User: How can a small helical binder grip a surface where hydrophobic patches lie among many charged, mostly acidic, side chains? My target is an aldehyde ferredoxin oxidoreductase C-terminal domain-containing protein from the TACK group.

Target: MTGERIFNLERCYNIRDAELTRKDDYLPEREFEEPLTIGPAKGTVLSKEDFEKELDEYYELRGWDKTTGRPTKAKLEELGLADVAETLIKLGLIQ

Starting minibinder: SHEEFVRIVRILARRAGVDLSAPDINDPKELRDWFLDQVFRLIRSPGVSKERRKYLMFLAVQADMAYPRYLRNQ

Expert: It must cover the oily patches while giving nearby charges partners. Here, the binder's second and third helices lie against target Phe7 and Tyr58, with salt bridges around them. Every structure and binding outcome here is predicted, and none is measured.

User: Call the best design so far the parent. What does mutating binder Lys54 to Gln do?

Expert: It is predicted to weaken binding. This third-helix position still touches target Ala18 and Leu20, but neutral glutamine loses the salt bridge to Asp24, a likely cost.

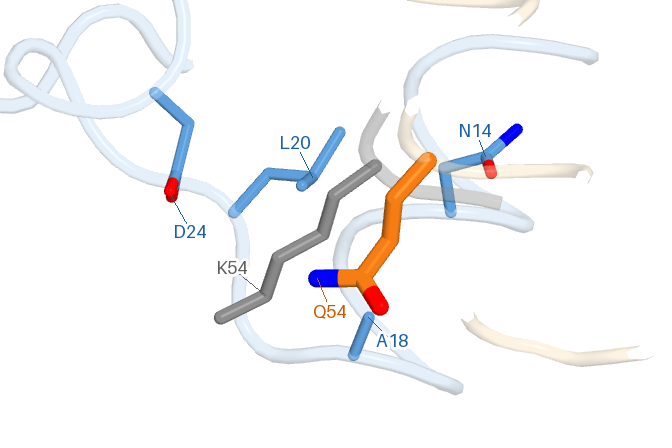
Lys54 (gray) to Gln (orange), with target Ala18, Leu20 and Asp24 in blue. Only one of the repeated predictions is pictured each time, with dashes for its possible hydrogen bonds; the description keeps to bonds found in a majority of the models.

User: What about Arg53 to Gln with Met57 to Thr?

Expert: This variant comes out ahead in the prediction and becomes the parent. Gln53 replaces a salt bridge to target Asp17 with hydrogen bonds to Asn14 and Asp17. The shorter Thr57 keeps target Leu20 but gives up Phe7, Arg11 and Asn14. Binder Ile43 reaches target Asn14, while binder Lys54 loses its bridge. This pairing alone cannot assign credit.

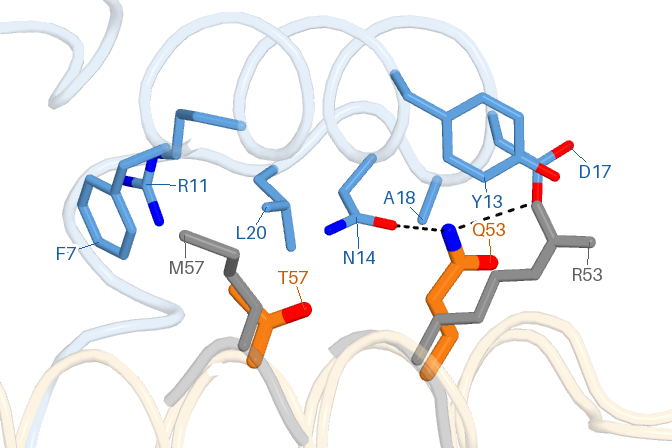
Arg53 to Gln and Met57 to Thr, near target Asn14, Asp17 and Leu20.

User: And Thr57 to Met with Gln62 to Arg?

Expert: Predicted binding is about unchanged, so the parent stays. Methionine recovers its earlier contacts, and Arg62 rests on target Leu27, which glutamine only grazes. Packing lost at binder Ile43, Val61 and Pro68 may offset this.

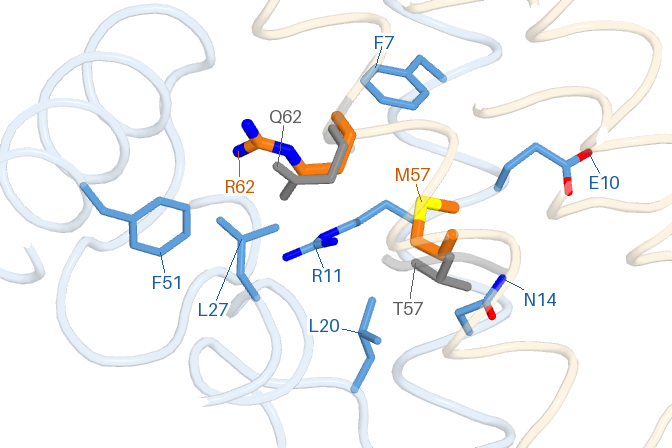
Thr57 to Met and Gln62 to Arg, near target Phe7, Leu20 and Leu27.

User: Arg44 to Asn with Met65 to Tyr?

Expert: The pair is expected to hurt greatly, and no reliable bound arrangement emerges. In the parent, second-helix Arg44 pairs with target Glu10, and Met65 lies against target Glu54, Leu55 and Tyr58. Lost charge or a bulky ring could be responsible.

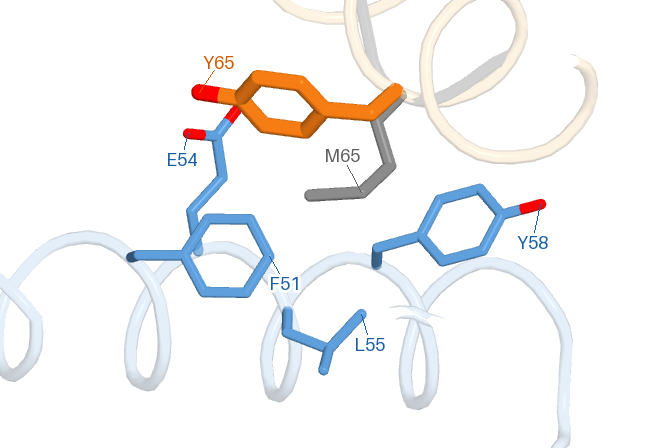
Met65 to Tyr, laid onto the parent's pose, near target Glu54, Leu55 and Tyr58.

User: Phe40 to Ala with Met65 to Ile?

Expert: This falls far behind in the prediction, with the binder's placement uncertain. Alanine removes the ring covering target Phe7 and Glu10, and branched isoleucine may fit less well than flexible methionine.

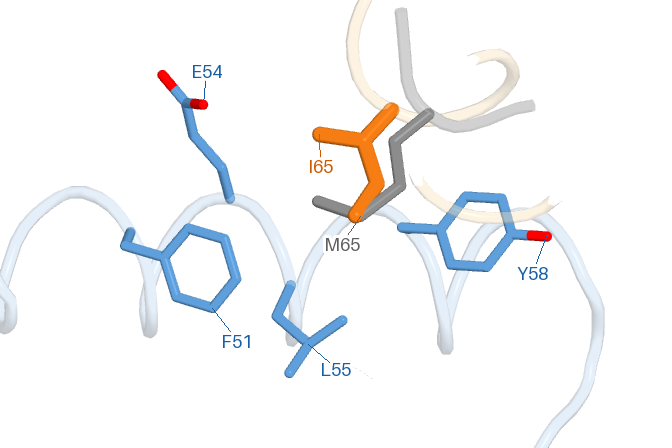
Met65 to Ile, beside target Glu54, Leu55 and Tyr58.

User: How about Arg44 to His and Val61 to His?

Expert: Predicted binding is much weaker, with no dependable docking. Mostly neutral histidine is an unlikely substitute in the bridge to target Glu10, and it may crowd valine's place against target Asp25 and Tyr58.

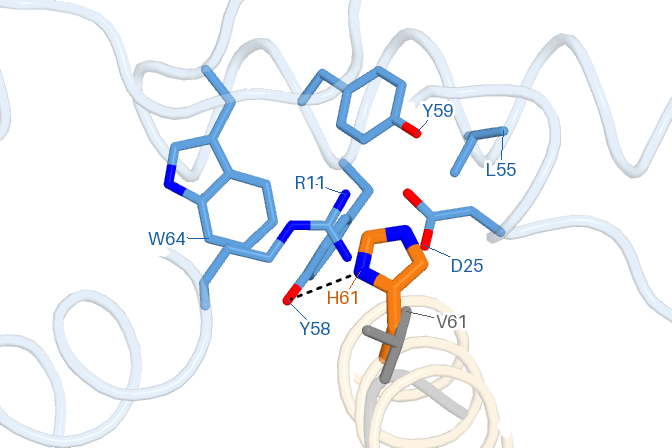
Val61 to His, near target Arg11, Asp25 and Tyr58.

User: Gln53 to Lys alone?

Expert: It is predicted to weaken binding sharply. Lysine forms a salt bridge with target Asp17 but loses glutamine's hydrogen bonds, and binder Ile43 leaves target Asn14. Binder Lys54 also regains its bridge, so extra charge pairs apparently do not compensate.

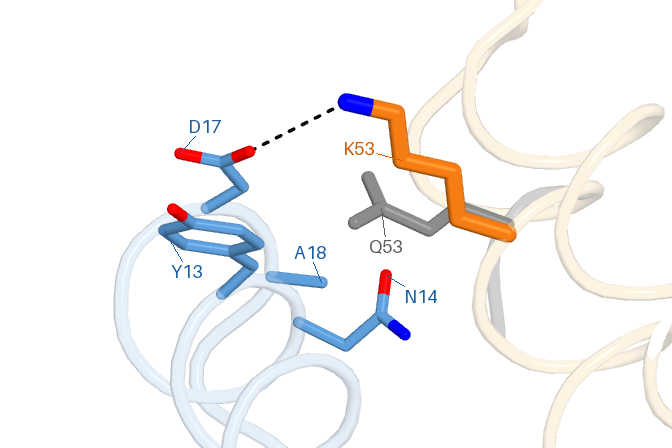
Gln53 to Lys, beside target Asn14 and Asp17.

User: And Gln53 to Arg?

Expert: The reversal comes out behind in the prediction. Arginine hydrogen-bonds to target Asn14 and rests against it, but leaves Asp17, and binder Ile43 again loses its contact. In this parent, the smaller, neutral glutamine seems to suit the site better.

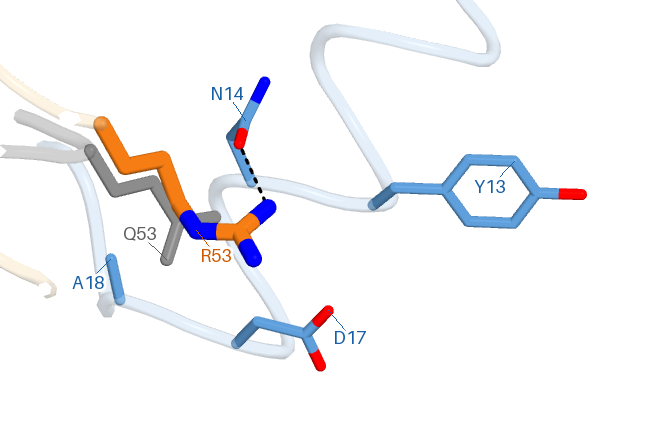
Gln53 to Arg, beside target Asn14 and Asp17.

User: Val61 to Ser with Arg69 to Lys?

Expert: Together they are expected to hurt badly. Serine trades packing against target Asp25 and Tyr58 for a hydrogen bond to Asp25. Lys69 preserves the bridge to target Glu54, so lost nonpolar contact is the likelier cause, though it is not isolated.

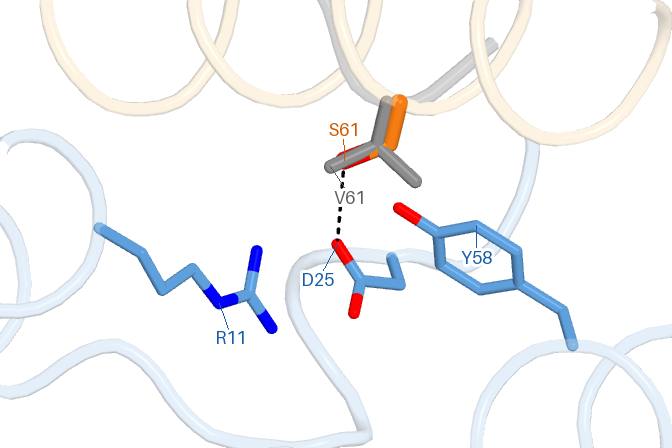
Val61 to Ser, with target Arg11, Asp25 and Tyr58.

User: What does Pro68 to Val do?

Expert: It is predicted to strengthen binding and is carried forward. Valine keeps target Leu61 and adds Tyr58. Binder Phe58 also reaches target Pro28, and binder Arg72 pairs with target Glu57. Replacing proline restores a backbone hydrogen-bond donor, which may steady the third helix.

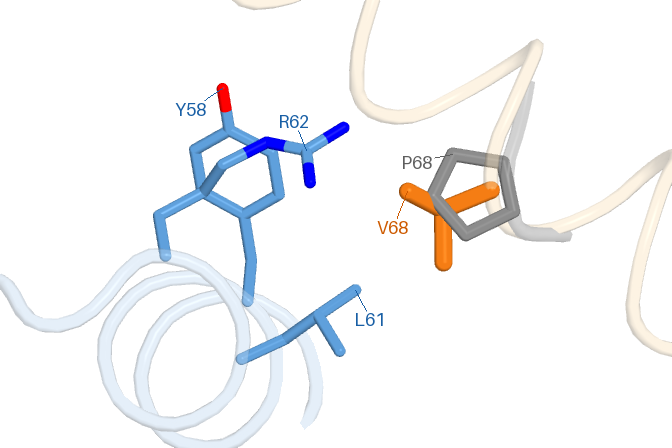
Pro68 to Val, near target Tyr58 and Leu61.

User: Gln53 to Tyr with Leu59 to Val?

Expert: The prediction puts this far behind. Tyrosine retains target Asn14 and Ala18 but loses Asp17, perhaps because its ring fits poorly. Binder position 59 has no lasting target contact either way, although valine could destabilize the helix.

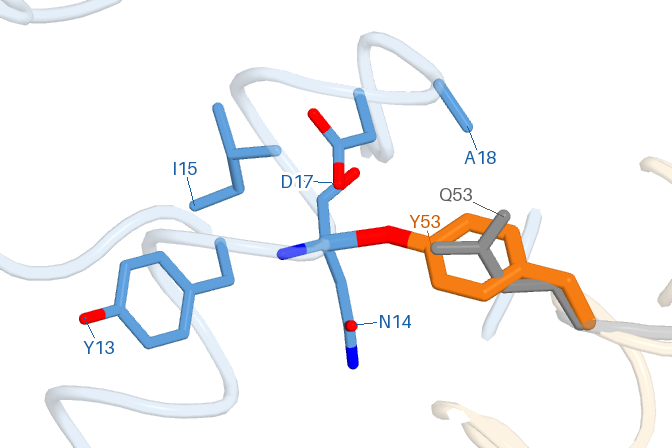
Gln53 to Tyr, near target Asn14, Asp17 and Ala18.

User: Tyr55 to Phe with Val61 to Thr?

Expert: The variant is roughly level in the prediction and is not kept. Position 55 lets go of target Pro28. Thr61 loses target Asp25 but keeps Tyr58 and hydrogen-bonds to Arg11, suggesting that a valine-like shape makes some polarity tolerable.

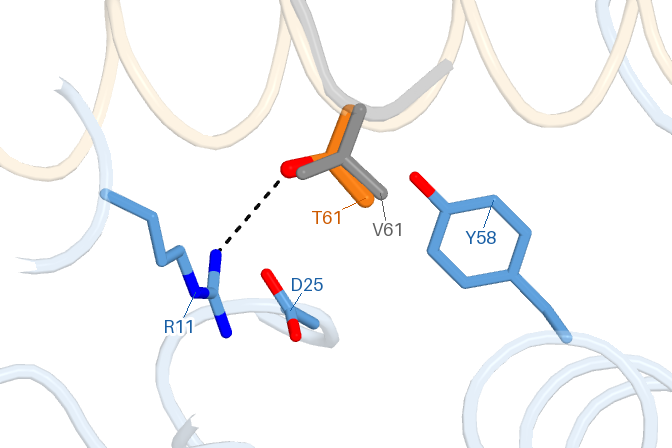
Val61 to Thr, with target Arg11, Asp25 and Tyr58.

User: Ile8 to Trp with Met65 to Leu?

Expert: That is expected to hurt. First-helix position 8 loses target Ile38, while Leu65 keeps target Glu54 and Tyr58 but misses Leu55. Binder Gln53 also leaves target Asp17. Either mutation could be responsible.

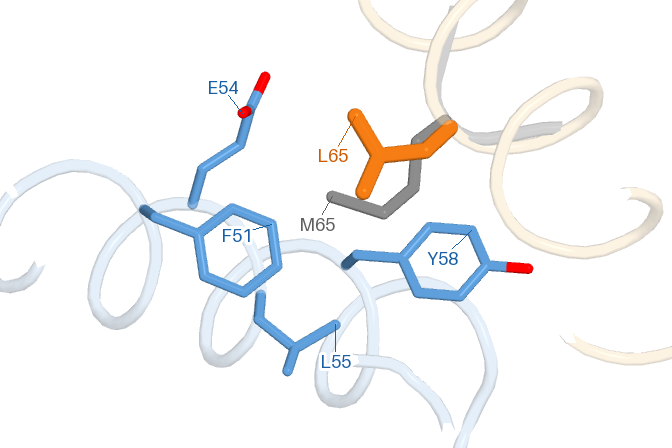
Met65 to Leu, beside target Glu54, Leu55 and Tyr58.

User: Trp34 to Phe with Thr57 to Met?

Expert: This pair is expected to help and gives the new parent. Met57 extends beyond target Leu20 to Phe7, Glu10 and Arg11. Binder Phe40 gains target Ile6 and binder Val61 gains target Phe7, although Gln53 loses its hydrogen bonds to the target. Fuller hydrophobic coverage may explain the gain, but methionine's earlier pairing is neutral, and position 34 could contribute despite having no steady target contact.

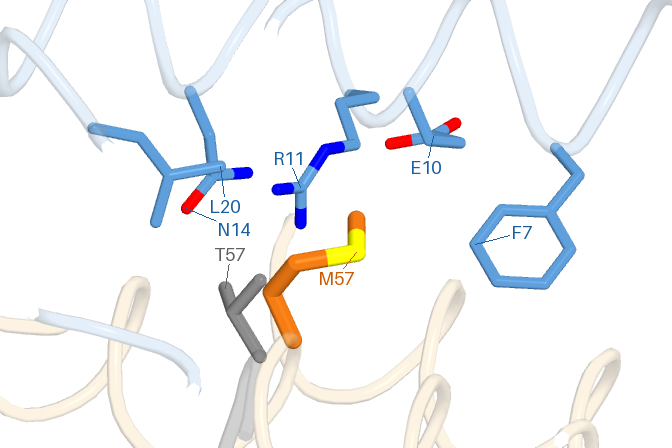
Thr57 to Met, among target Phe7, Glu10, Arg11 and Leu20.

User: Lys54 to Phe with Ala60 to Trp?

Expert: Binding is predicted to weaken greatly, leaving no trustworthy pose. Phenylalanine cannot keep the salt bridge to target Asp24, and tryptophan may not fit where alanine just brushes target Phe7.

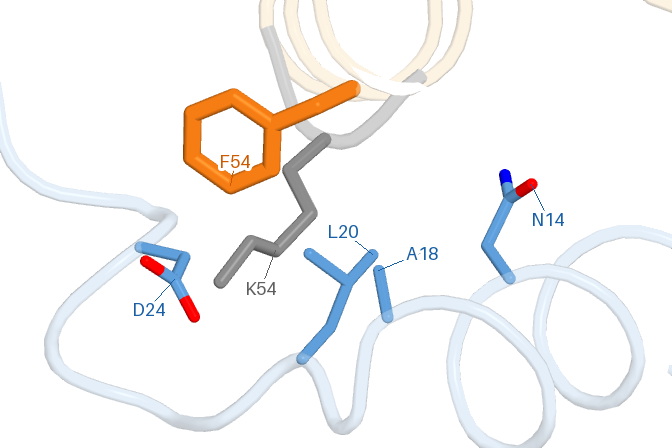
Lys54 to Phe, near target Ala18, Leu20 and Asp24.

User: Glu4 to Leu with Val68 to Phe?

Expert: They make little predicted difference, and the parent stands. Phe68 touches target Tyr58 and Leu61 just as valine does, and Leu4 adds only a glancing contact with target Pro40. Binder Met57 and Val61 lose target Phe7 and Trp64, respectively.

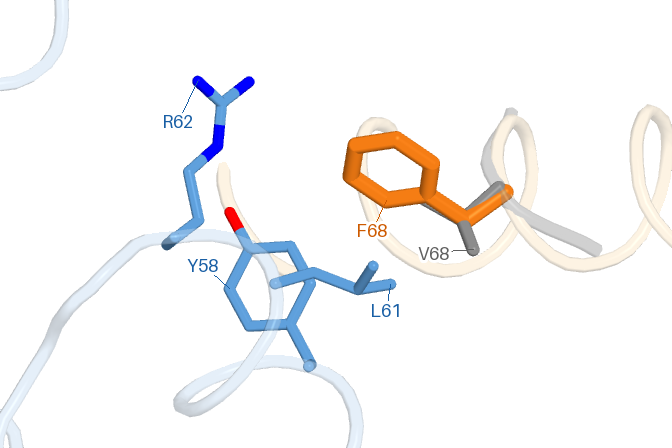
Val68 to Phe, near target Tyr58 and Leu61.

User: Arg7 to Lys with Val61 to Ala?

Expert: This comes out behind in the prediction. Position 7 loses only a faint contact with target Leu36. Alanine hardly reaches the target pocket that valine fills among Phe7, Asp25, Tyr58 and Trp64, the more plausible cost.

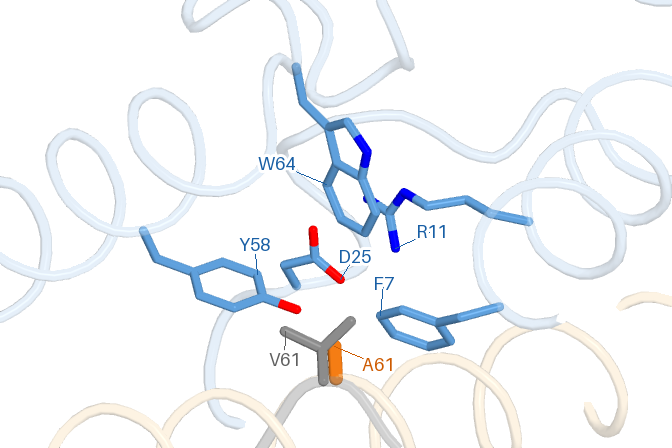
Val61 to Ala, among target Phe7, Asp25, Tyr58 and Trp64.

User: Which design is best overall?

Expert: The parent carrying Trp34 to Phe, Arg53 to Gln and Pro68 to Val, with Met57 restored, comes out far ahead of the start in the prediction, with a confidently modelled interface.

Its sequence: SHEEFVRIVRILARRAGVDLSAPDINDPKELRDFFLDQVFRLIRSPGVSKERQKYLMFLAVQADMAYVRYLRNQ

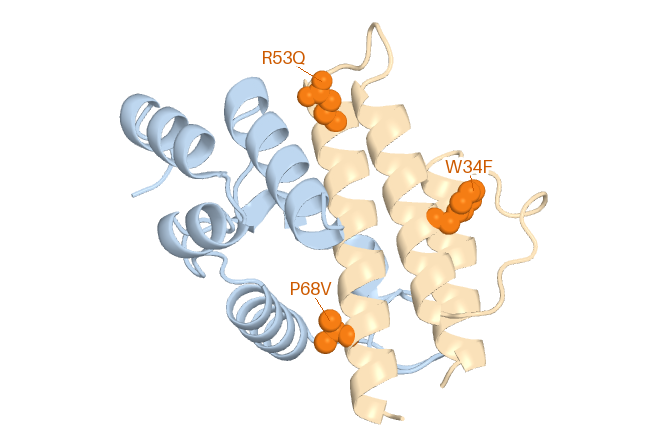
The final complex, with the target pale blue, the binder pale orange and side chains that differ from the start as orange spheres.

User: What does this target want from a binder?

Expert: The predictions favor a fitted hydrophobic core over target Phe7 and Tyr58. On the binder, that means aromatic Phe40, flexible Met65, a valine-sized residue at 61 and valine rather than proline at 68. Met57 broadens this core, though threonine also works.

At the rim, they favor neutral Gln53 near target Asn14 and Asp17, and the best design has positive binder residues at 44, 54, 69 and 72 facing target Glu10, Asp24, Glu54 and Glu57. They argue against lysine or arginine at binder position 53 and against neutralizing Lys54. Less certainly, since those mutations come in pairs, they also disfavor shrinking Phe40 or Val61, replacing Arg44 or Met65, and placing rings at 60 or 61.